# Shaping a minibinder against the molybdopterin synthase sulfur carrier subunit

The binder covers a mixed surface on the molybdopterin synthase sulfur carrier subunit: hydrophobic strand residues bordered by a run of prolines, exposed aromatic rings and an acidic loop. It is a 90-residue minibinder that meets this surface with its second and third helices.

Target sequence: MLMRIKIPPPLRKFTGGLETVEVSAGNLNELFEALEGQFSGIKEGLANPDGTPKRFINIYVNDEDIRFLGGAGYAFREGDEILLIPAIAGGSGPSTALPSTSLRDGERSRTVRACGGPPARVRLL

Starting binder: MPPLSKRQVLRLFDELERRIRRLMRRLGPDNRSRFGFFLENLRVYRDNLERSGGEAATREAQRTVYFYYDVFRRFTRAARRREREARRRQ

Structure prediction before any mutation:
Amino acid sequence: MLMRIKIPPPLRKFTGGLETVEVSAGNLNELFEALEGQFSGIKEGLANPDGTPKRFINIYVNDEDIRFLGGAGYAFREGDEILLIPAIAGGSGPSTALPSTSLRDGERSRTVRACGGPPARVRLL
Amino acid sequence: MPPLSKRQVLRLFDELERRIRRLMRRLGPDNRSRFGFFLENLRVYRDNLERSGGEAATREAQRTVYFYYDVFRRFTRAARRREREARRRQ
């Protein structure tokens, strides 16, 4: 099944800067192998050695989290659009504790735009 | 895209988190769970940026937060569509 994979910025070092790539795969494990075959090193950011996704990896099929489509058992369809959201490039380990404290500025901003840039009000700097 | 400081990029991540949490409070459990996974990844990335240094890391993080804003817009539209469809089946 030929699919389009949208590559998040932290993984683009493995694809030579490509933001979207095409691969042929029937299931999630085949997807990881196909990506690694084309882009050396990318699988380490996505999957455990046994082929399962890393704990903090989100995989979306046509804007739906694959967990709600059957997970690793989902059978890809021709033309599926895949979005990969890894926890972080270069990861600090299989389990990273979230910080217990979070300091945030309370600045109000509620702008929704179709473009790929942040809302204008969020750029108050 | 003008280069932002590390502090400015961290503020973009924090603002996106606030927007996600606000939306999640209005959603049913299934839609809320979908955003929870996305939020968890965003927070891990943001905290790693806070502990990191260097211009290259900040530039990557700036591009990443813009990517996450685009993802959030897509997921918001999908969630609202699912909520409308659920109401029509009633």

All structures and binding changes are computed rather than measured, with each outcome reflecting a model's assessment of the interface. Each variant is compared with the reference, the best design so far. Residues belong to the binder unless marked as the target's.

## 1. Phe67Val

If Phe67Val were the only difference from the reference, would predicted binding remain the same?

Result: No, it would decrease. On helix 3, Phe67 spans target Lys6, Pro8, Pro9 and Leu83. Valine touches only target Leu83 and Ile85, apparently too short to reach the prolines.

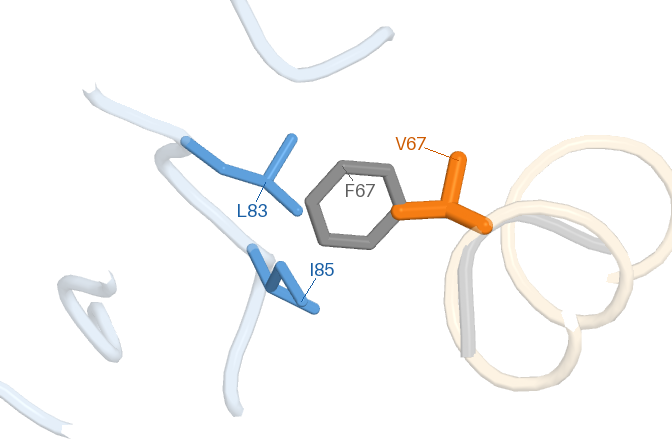
Phe67Val, with the old side chain gray, the new one orange, and target Leu83 and Ile85 blue. Dashes in these pictures mark polar contacts in a single prediction; the text counts only contacts that most of the models share.

## 2. Arg22Asp

Weaker or stronger in the prediction: the binder with Arg22Asp?

Result: Neither. This helix 1 position has no lasting target contact with either side chain, which probably explains why reversing its charge is tolerated.

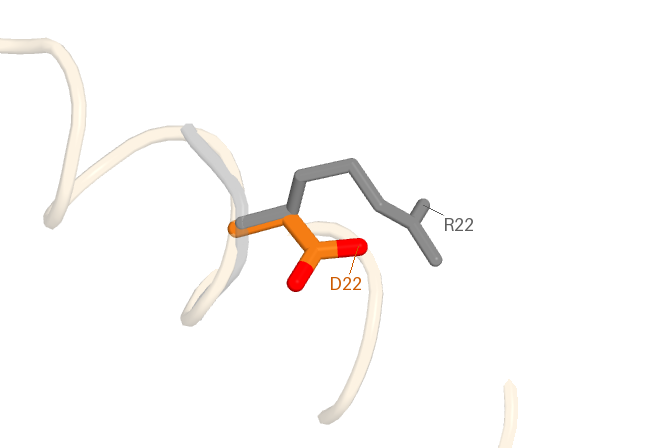
Arg22Asp, with no target residue near enough to draw.

## 3. Tyr68Leu

Suppose we introduce Tyr68Leu. What happens to predicted binding?

Result: It increases greatly, and this variant becomes the reference. Both side chains rest on target Ile85 from helix 3, but helix 2 gains contacts: Asn41 with target Asn58, Val44 with target Ala87, and Tyr45 with target Ile85. The smaller leucine may let the binder settle closer.

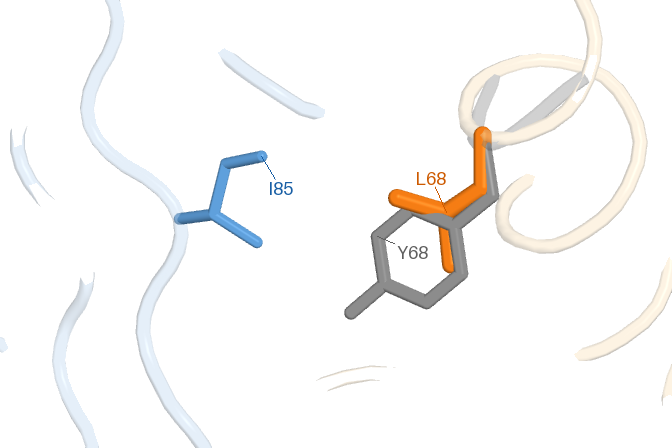
Tyr68Leu beside target Ile85.

## 4. Phe67Met

With Phe67Met as the only swap, would modelled binding stay the same?

Result: No, it would fall. Methionine keeps target Pro8 and Pro9 but loses target Lys6 and Leu83. A flexible chain seems to cover this patch less well than a flat ring.

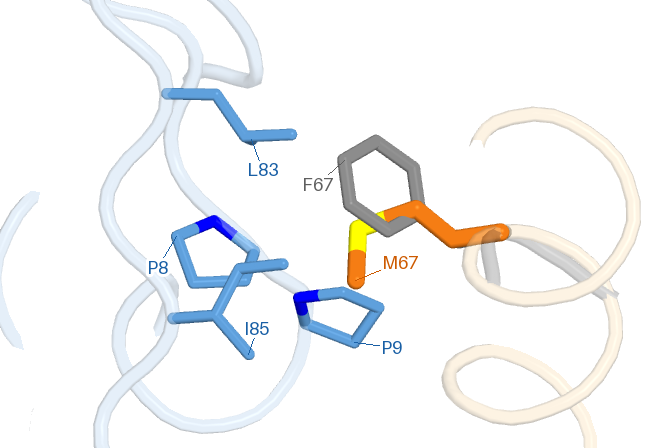
Phe67Met with target Pro8, Pro9, Leu83 and Ile85.

## 5. Arg74His

Is the binder with Arg74His predicted to be weaker or stronger?

Result: Much weaker. Arg74 on helix 3 forms a salt bridge with target Asp63, despite lying near positively charged target Lys6. Histidine, shorter and mostly neutral, makes no stable contact, so the lost bridge is a likely cause.

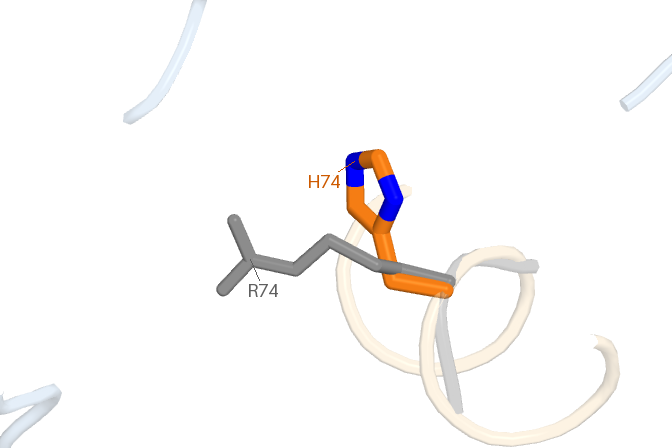
Arg74His, with no target residue close enough to show.

## 6. Phe67Tyr

What happens to computed binding if we introduce Phe67Tyr?

Result: It decreases. Tyrosine stays on target Pro8 and Pro9 and hydrogen bonds to the backbone of target Leu84, but leaves target Lys6 and Leu83. The new bond apparently cannot repay the lost packing.

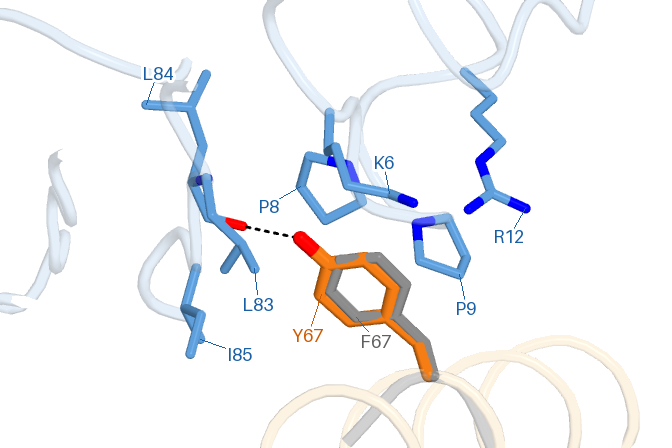
Phe67Tyr among target Lys6, Pro8, Pro9, Leu83 and Leu84.

## 7. Arg43Lys

If Arg43Lys were the only difference, would predicted binding hold steady?

Result: Yes, roughly. The swap preserves the charge at a helix 2 position where neither residue consistently reaches the target.

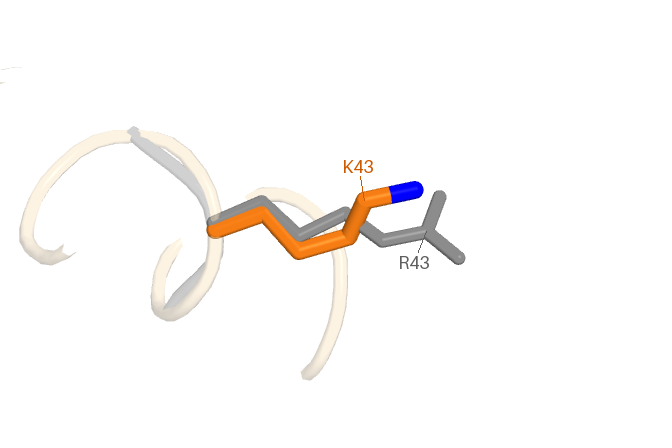
Arg43Lys, with no target residue within drawing range.

## 8. Arg34Val

Weaker or stronger, as modelled: the binder with Arg34Val?

Result: Much weaker. Arg34 on helix 2 lies against target Phe68 and forms a salt bridge with target Glu64. Valine touches target Asp65 and Phe68 but offers the acidic loop no countercharge. Hydrogen bonds from Phe37 and Asn41 to target Asn58 also disappear, probably adding to the cost.

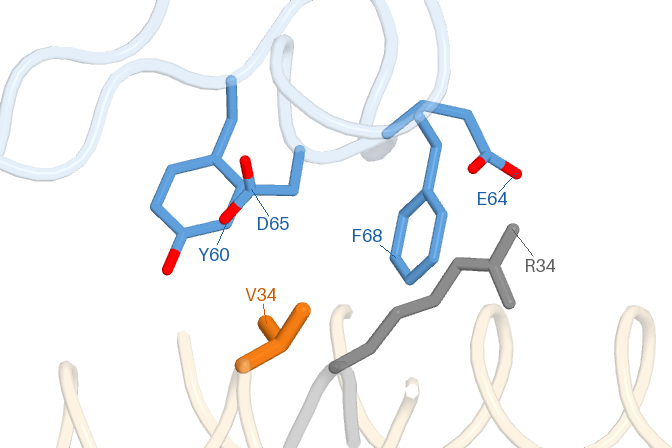
Arg34Val with target Tyr60, Glu64, Asp65 and Phe68.

## 9. Phe75Trp

Suppose we make Phe75Trp. How does predicted binding respond?

Result: It drops sharply. Phe75 on helix 3 meets target Tyr60 and Asp63. Tryptophan retains only the former, while Asn41 parts from target Asn58 and Tyr45 from target Ile85. The larger ring may push the binder out of position.

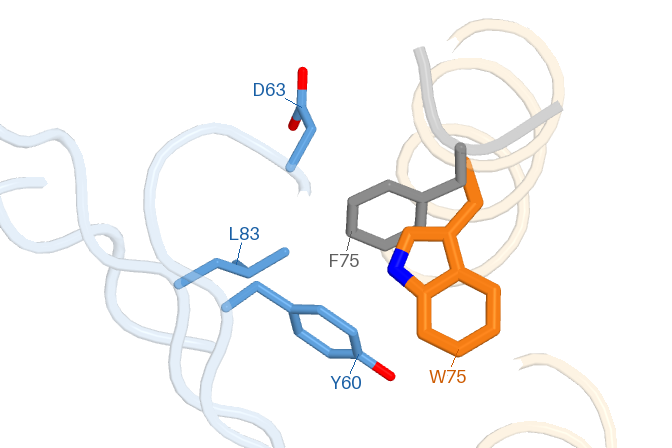
Phe75Trp near target Tyr60, Asp63 and Leu83.

## 10. Ser33Leu

Would Ser33Leu alone leave computed binding unchanged?

Result: No, it would rise greatly, and the swap joins Leu68 in the reference. Ser33 on helix 2 only grazes target Phe68, whereas leucine packs against it, plausibly shielding the hydrophobic ring from water.

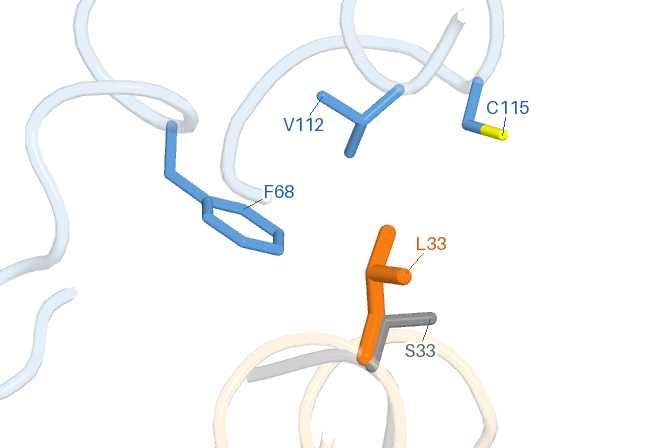
Ser33Leu with target Phe68, Val112 and Cys115.

## 11. Ala78Trp

Should we expect weaker or stronger binding with Ala78Trp?

Result: Neither is predicted. Ala78 on helix 3 makes no regular contact, while tryptophan reaches target Asp63 and Glu64. Laying an aromatic ring on charged residues seems to bring little net benefit.

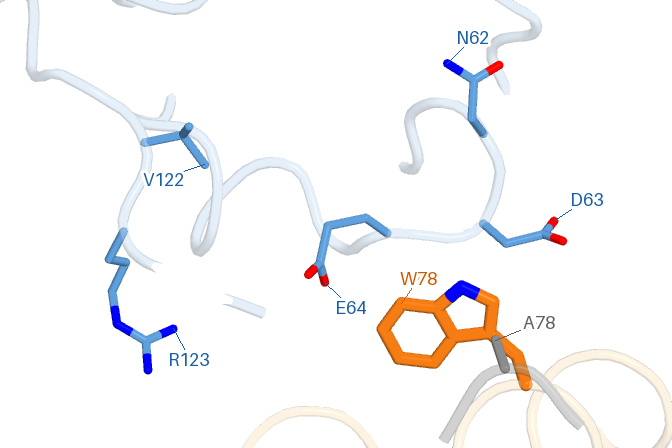
Ala78Trp beside target Asn62, Asp63 and Glu64.

## 12. Val44Tyr

If we introduce Val44Tyr, what happens to modelled binding?

Result: It decreases. Val44 on helix 2 sits against target Phe56 and Ala87. Tyrosine touches target Ala87 and Ile88 and hydrogen bonds to the former's backbone, but gives up target Phe56, which may matter more.

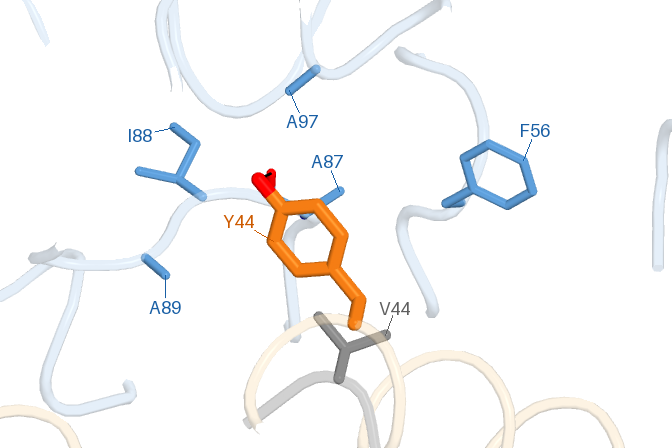
Val44Tyr with target Phe56, Ala87 and Ile88.

## 13. Phe75Gly

If Phe75Gly were the only difference, would predicted binding remain the same?

Result: Yes, about the same. Contact with target Tyr60 vanishes, perhaps offset as Val71 meets target Ile85 and Arg74 packs against target Asp63. Together with Phe75Trp, this suggests the position tolerates losing bulk better than gaining it.

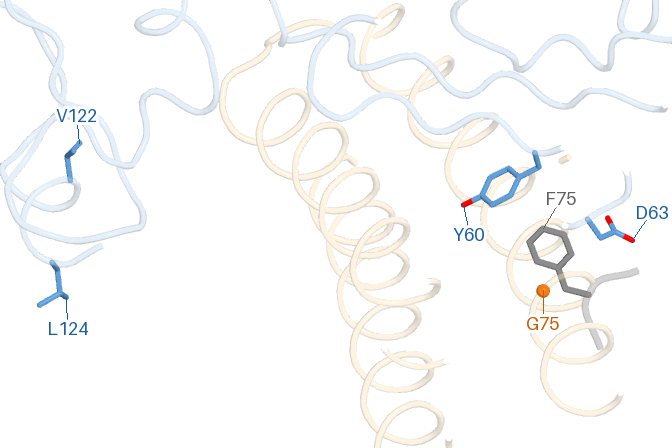
Phe75Gly near target Tyr60 and Asp63.

## 14. Phe67Tyr

Weaker or stronger in the prediction: Phe67Tyr, now that the reference carries Leu33?

Result: Much weaker. Tyrosine again keeps target Pro8 and Pro9 and loses target Leu83, this time without a backbone hydrogen bond. An unpaired hydroxyl may be costly on this nonpolar patch.

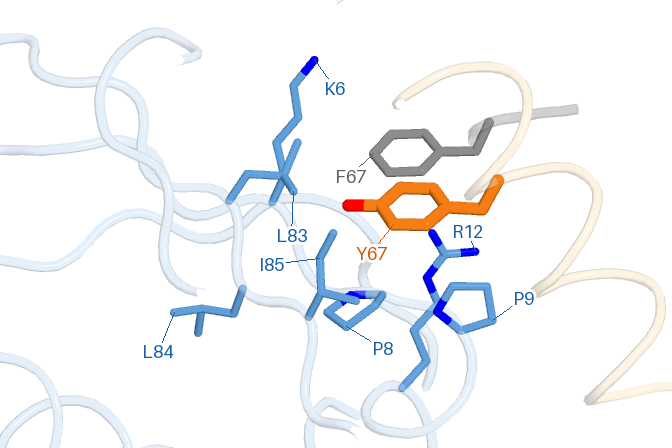
Phe67Tyr with target Pro8, Pro9, Leu83 and Leu84.

## 15. Glu60Tyr

Suppose we introduce Glu60Tyr. What happens to computed binding?

Result: It falls steeply. Glu60 on helix 3 touches target Pro10. Tyrosine keeps that contact, packs against target Pro9 and hydrogen bonds to its backbone. These contacts do not explain the decline.

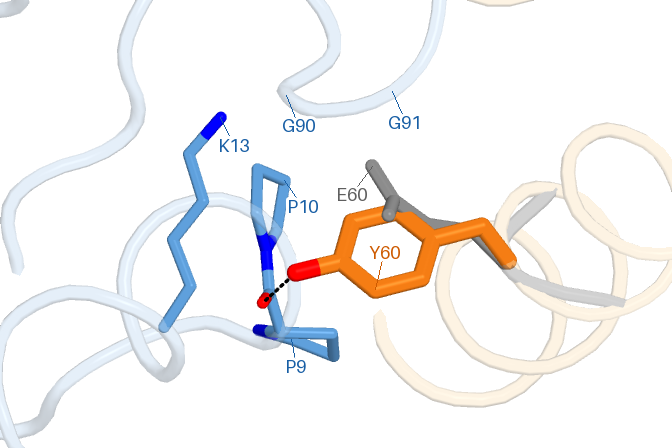
Glu60Tyr near target Pro9, Pro10 and Lys13.

## 16. Val71Glu

With Val71Glu as the only swap, would predicted binding stay the same?

Result: No, it would increase, and the reference now carries Glu71 too. On helix 3, glutamate preserves valine's contact with target Leu83 and adds a salt bridge to target Lys6. That attraction appears to outweigh repulsion from nearby target Asp63.

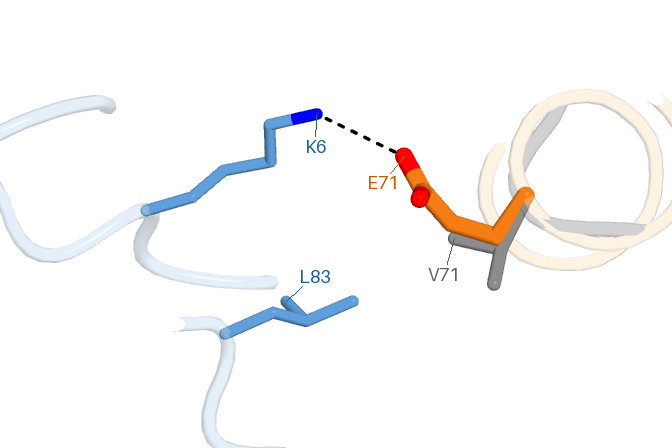
Val71Glu with target Lys6 and Leu83.

## 17. Val44Tyr

Weaker or stronger, as modelled: Val44Tyr with Glu71 in place?

Result: Weaker again. Tyrosine contacts only target Ala87, and Asn41 trades its hydrogen bond with the backbone of target Pro86 for one with target Asn58. Both Val44Tyr variants lose the contact with target Phe56, suggesting that compact valine fits better here.

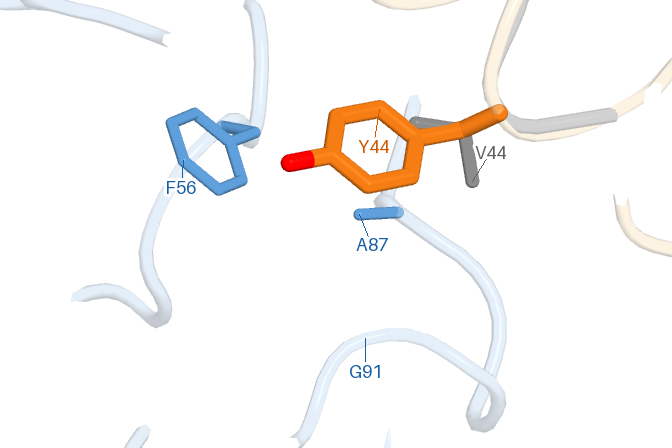
Val44Tyr beside target Phe56, Ala87 and Gly91.

## 18. Asn41Ser

What happens to predicted binding when we introduce Asn41Ser?

Result: It decreases. From helix 2, Asn41 hydrogen bonds to the backbones of target Phe56 and Pro86. Serine bonds to target Asn58 instead, and is probably too short to link the two loops.

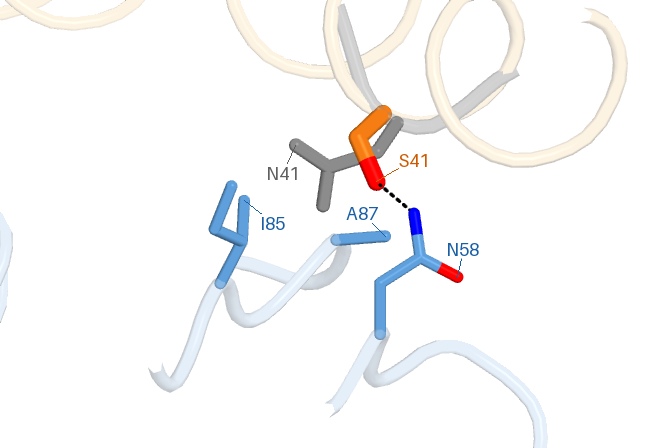
Asn41Ser with target Asn58, Ile85 and Ala87.

## 19. Tyr45Phe

If Tyr45Phe were the only difference, would computed binding hold steady?

Result: Yes, approximately. This helix 2 ring still lies against target Pro10, Ile85 and Pro86. The hydroxyl's bond to the backbone of target Pro86 is gone, but appears dispensable.

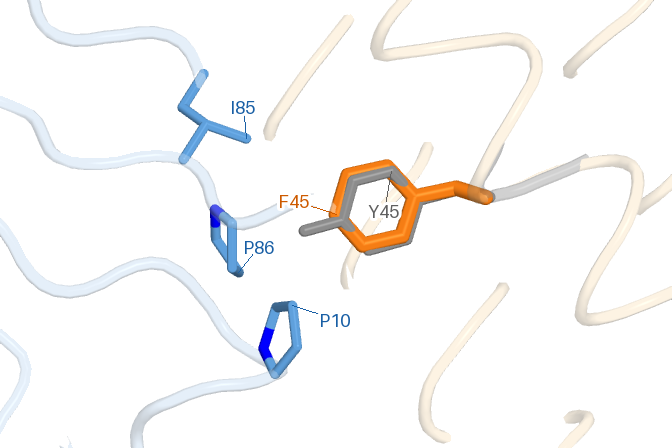
Tyr45Phe among target Pro10, Ile85 and Pro86.

## What this target wants from a binder

The best design combines Ser33Leu/Tyr68Leu/Val71Glu. It is predicted to bind far better than the start, and its interface is modelled with confidence.

Final binder: MPPLSKRQVLRLFDELERRIRRLMRRLGPDNRLRFGFFLENLRVYRDNLERSGGEAATREAQRTVYFLYDEFRRFTRAARRREREARRRQ

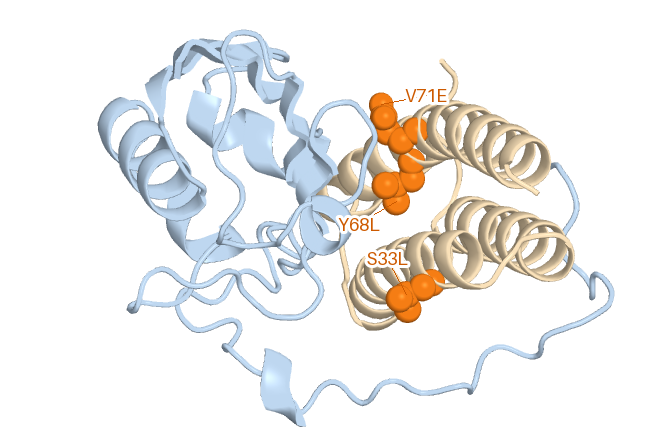
The final complex, with the target pale blue, the binder pale orange and the Ser33Leu/Tyr68Leu/Val71Glu side chains as orange spheres.

The predictions favor hydrophobic side chains sized to their patches: Leu33 on target Phe68, Val44 against target Phe56 and Ala87, and Leu68 on target Ile85. At position 67 they favor phenylalanine, the only residue tried that reaches both the target's prolines and its Leu83. Either tyrosine or phenylalanine serves at position 45.

Around this packing, they favor complementary charges, pairing Arg34 with target Glu64, Arg74 with target Asp63, and Glu71 with target Lys6. Asn41 supplies an amide that links target loops through their backbones.

The swaps to avoid are those that remove these polar links, add a hydroxyl at 67, or put tyrosine at 44 or 60 or tryptophan at 75. Every swap also shifts the binder's pose, so the explanations remain inferences, and an added contact alone is no assurance of stronger predicted binding.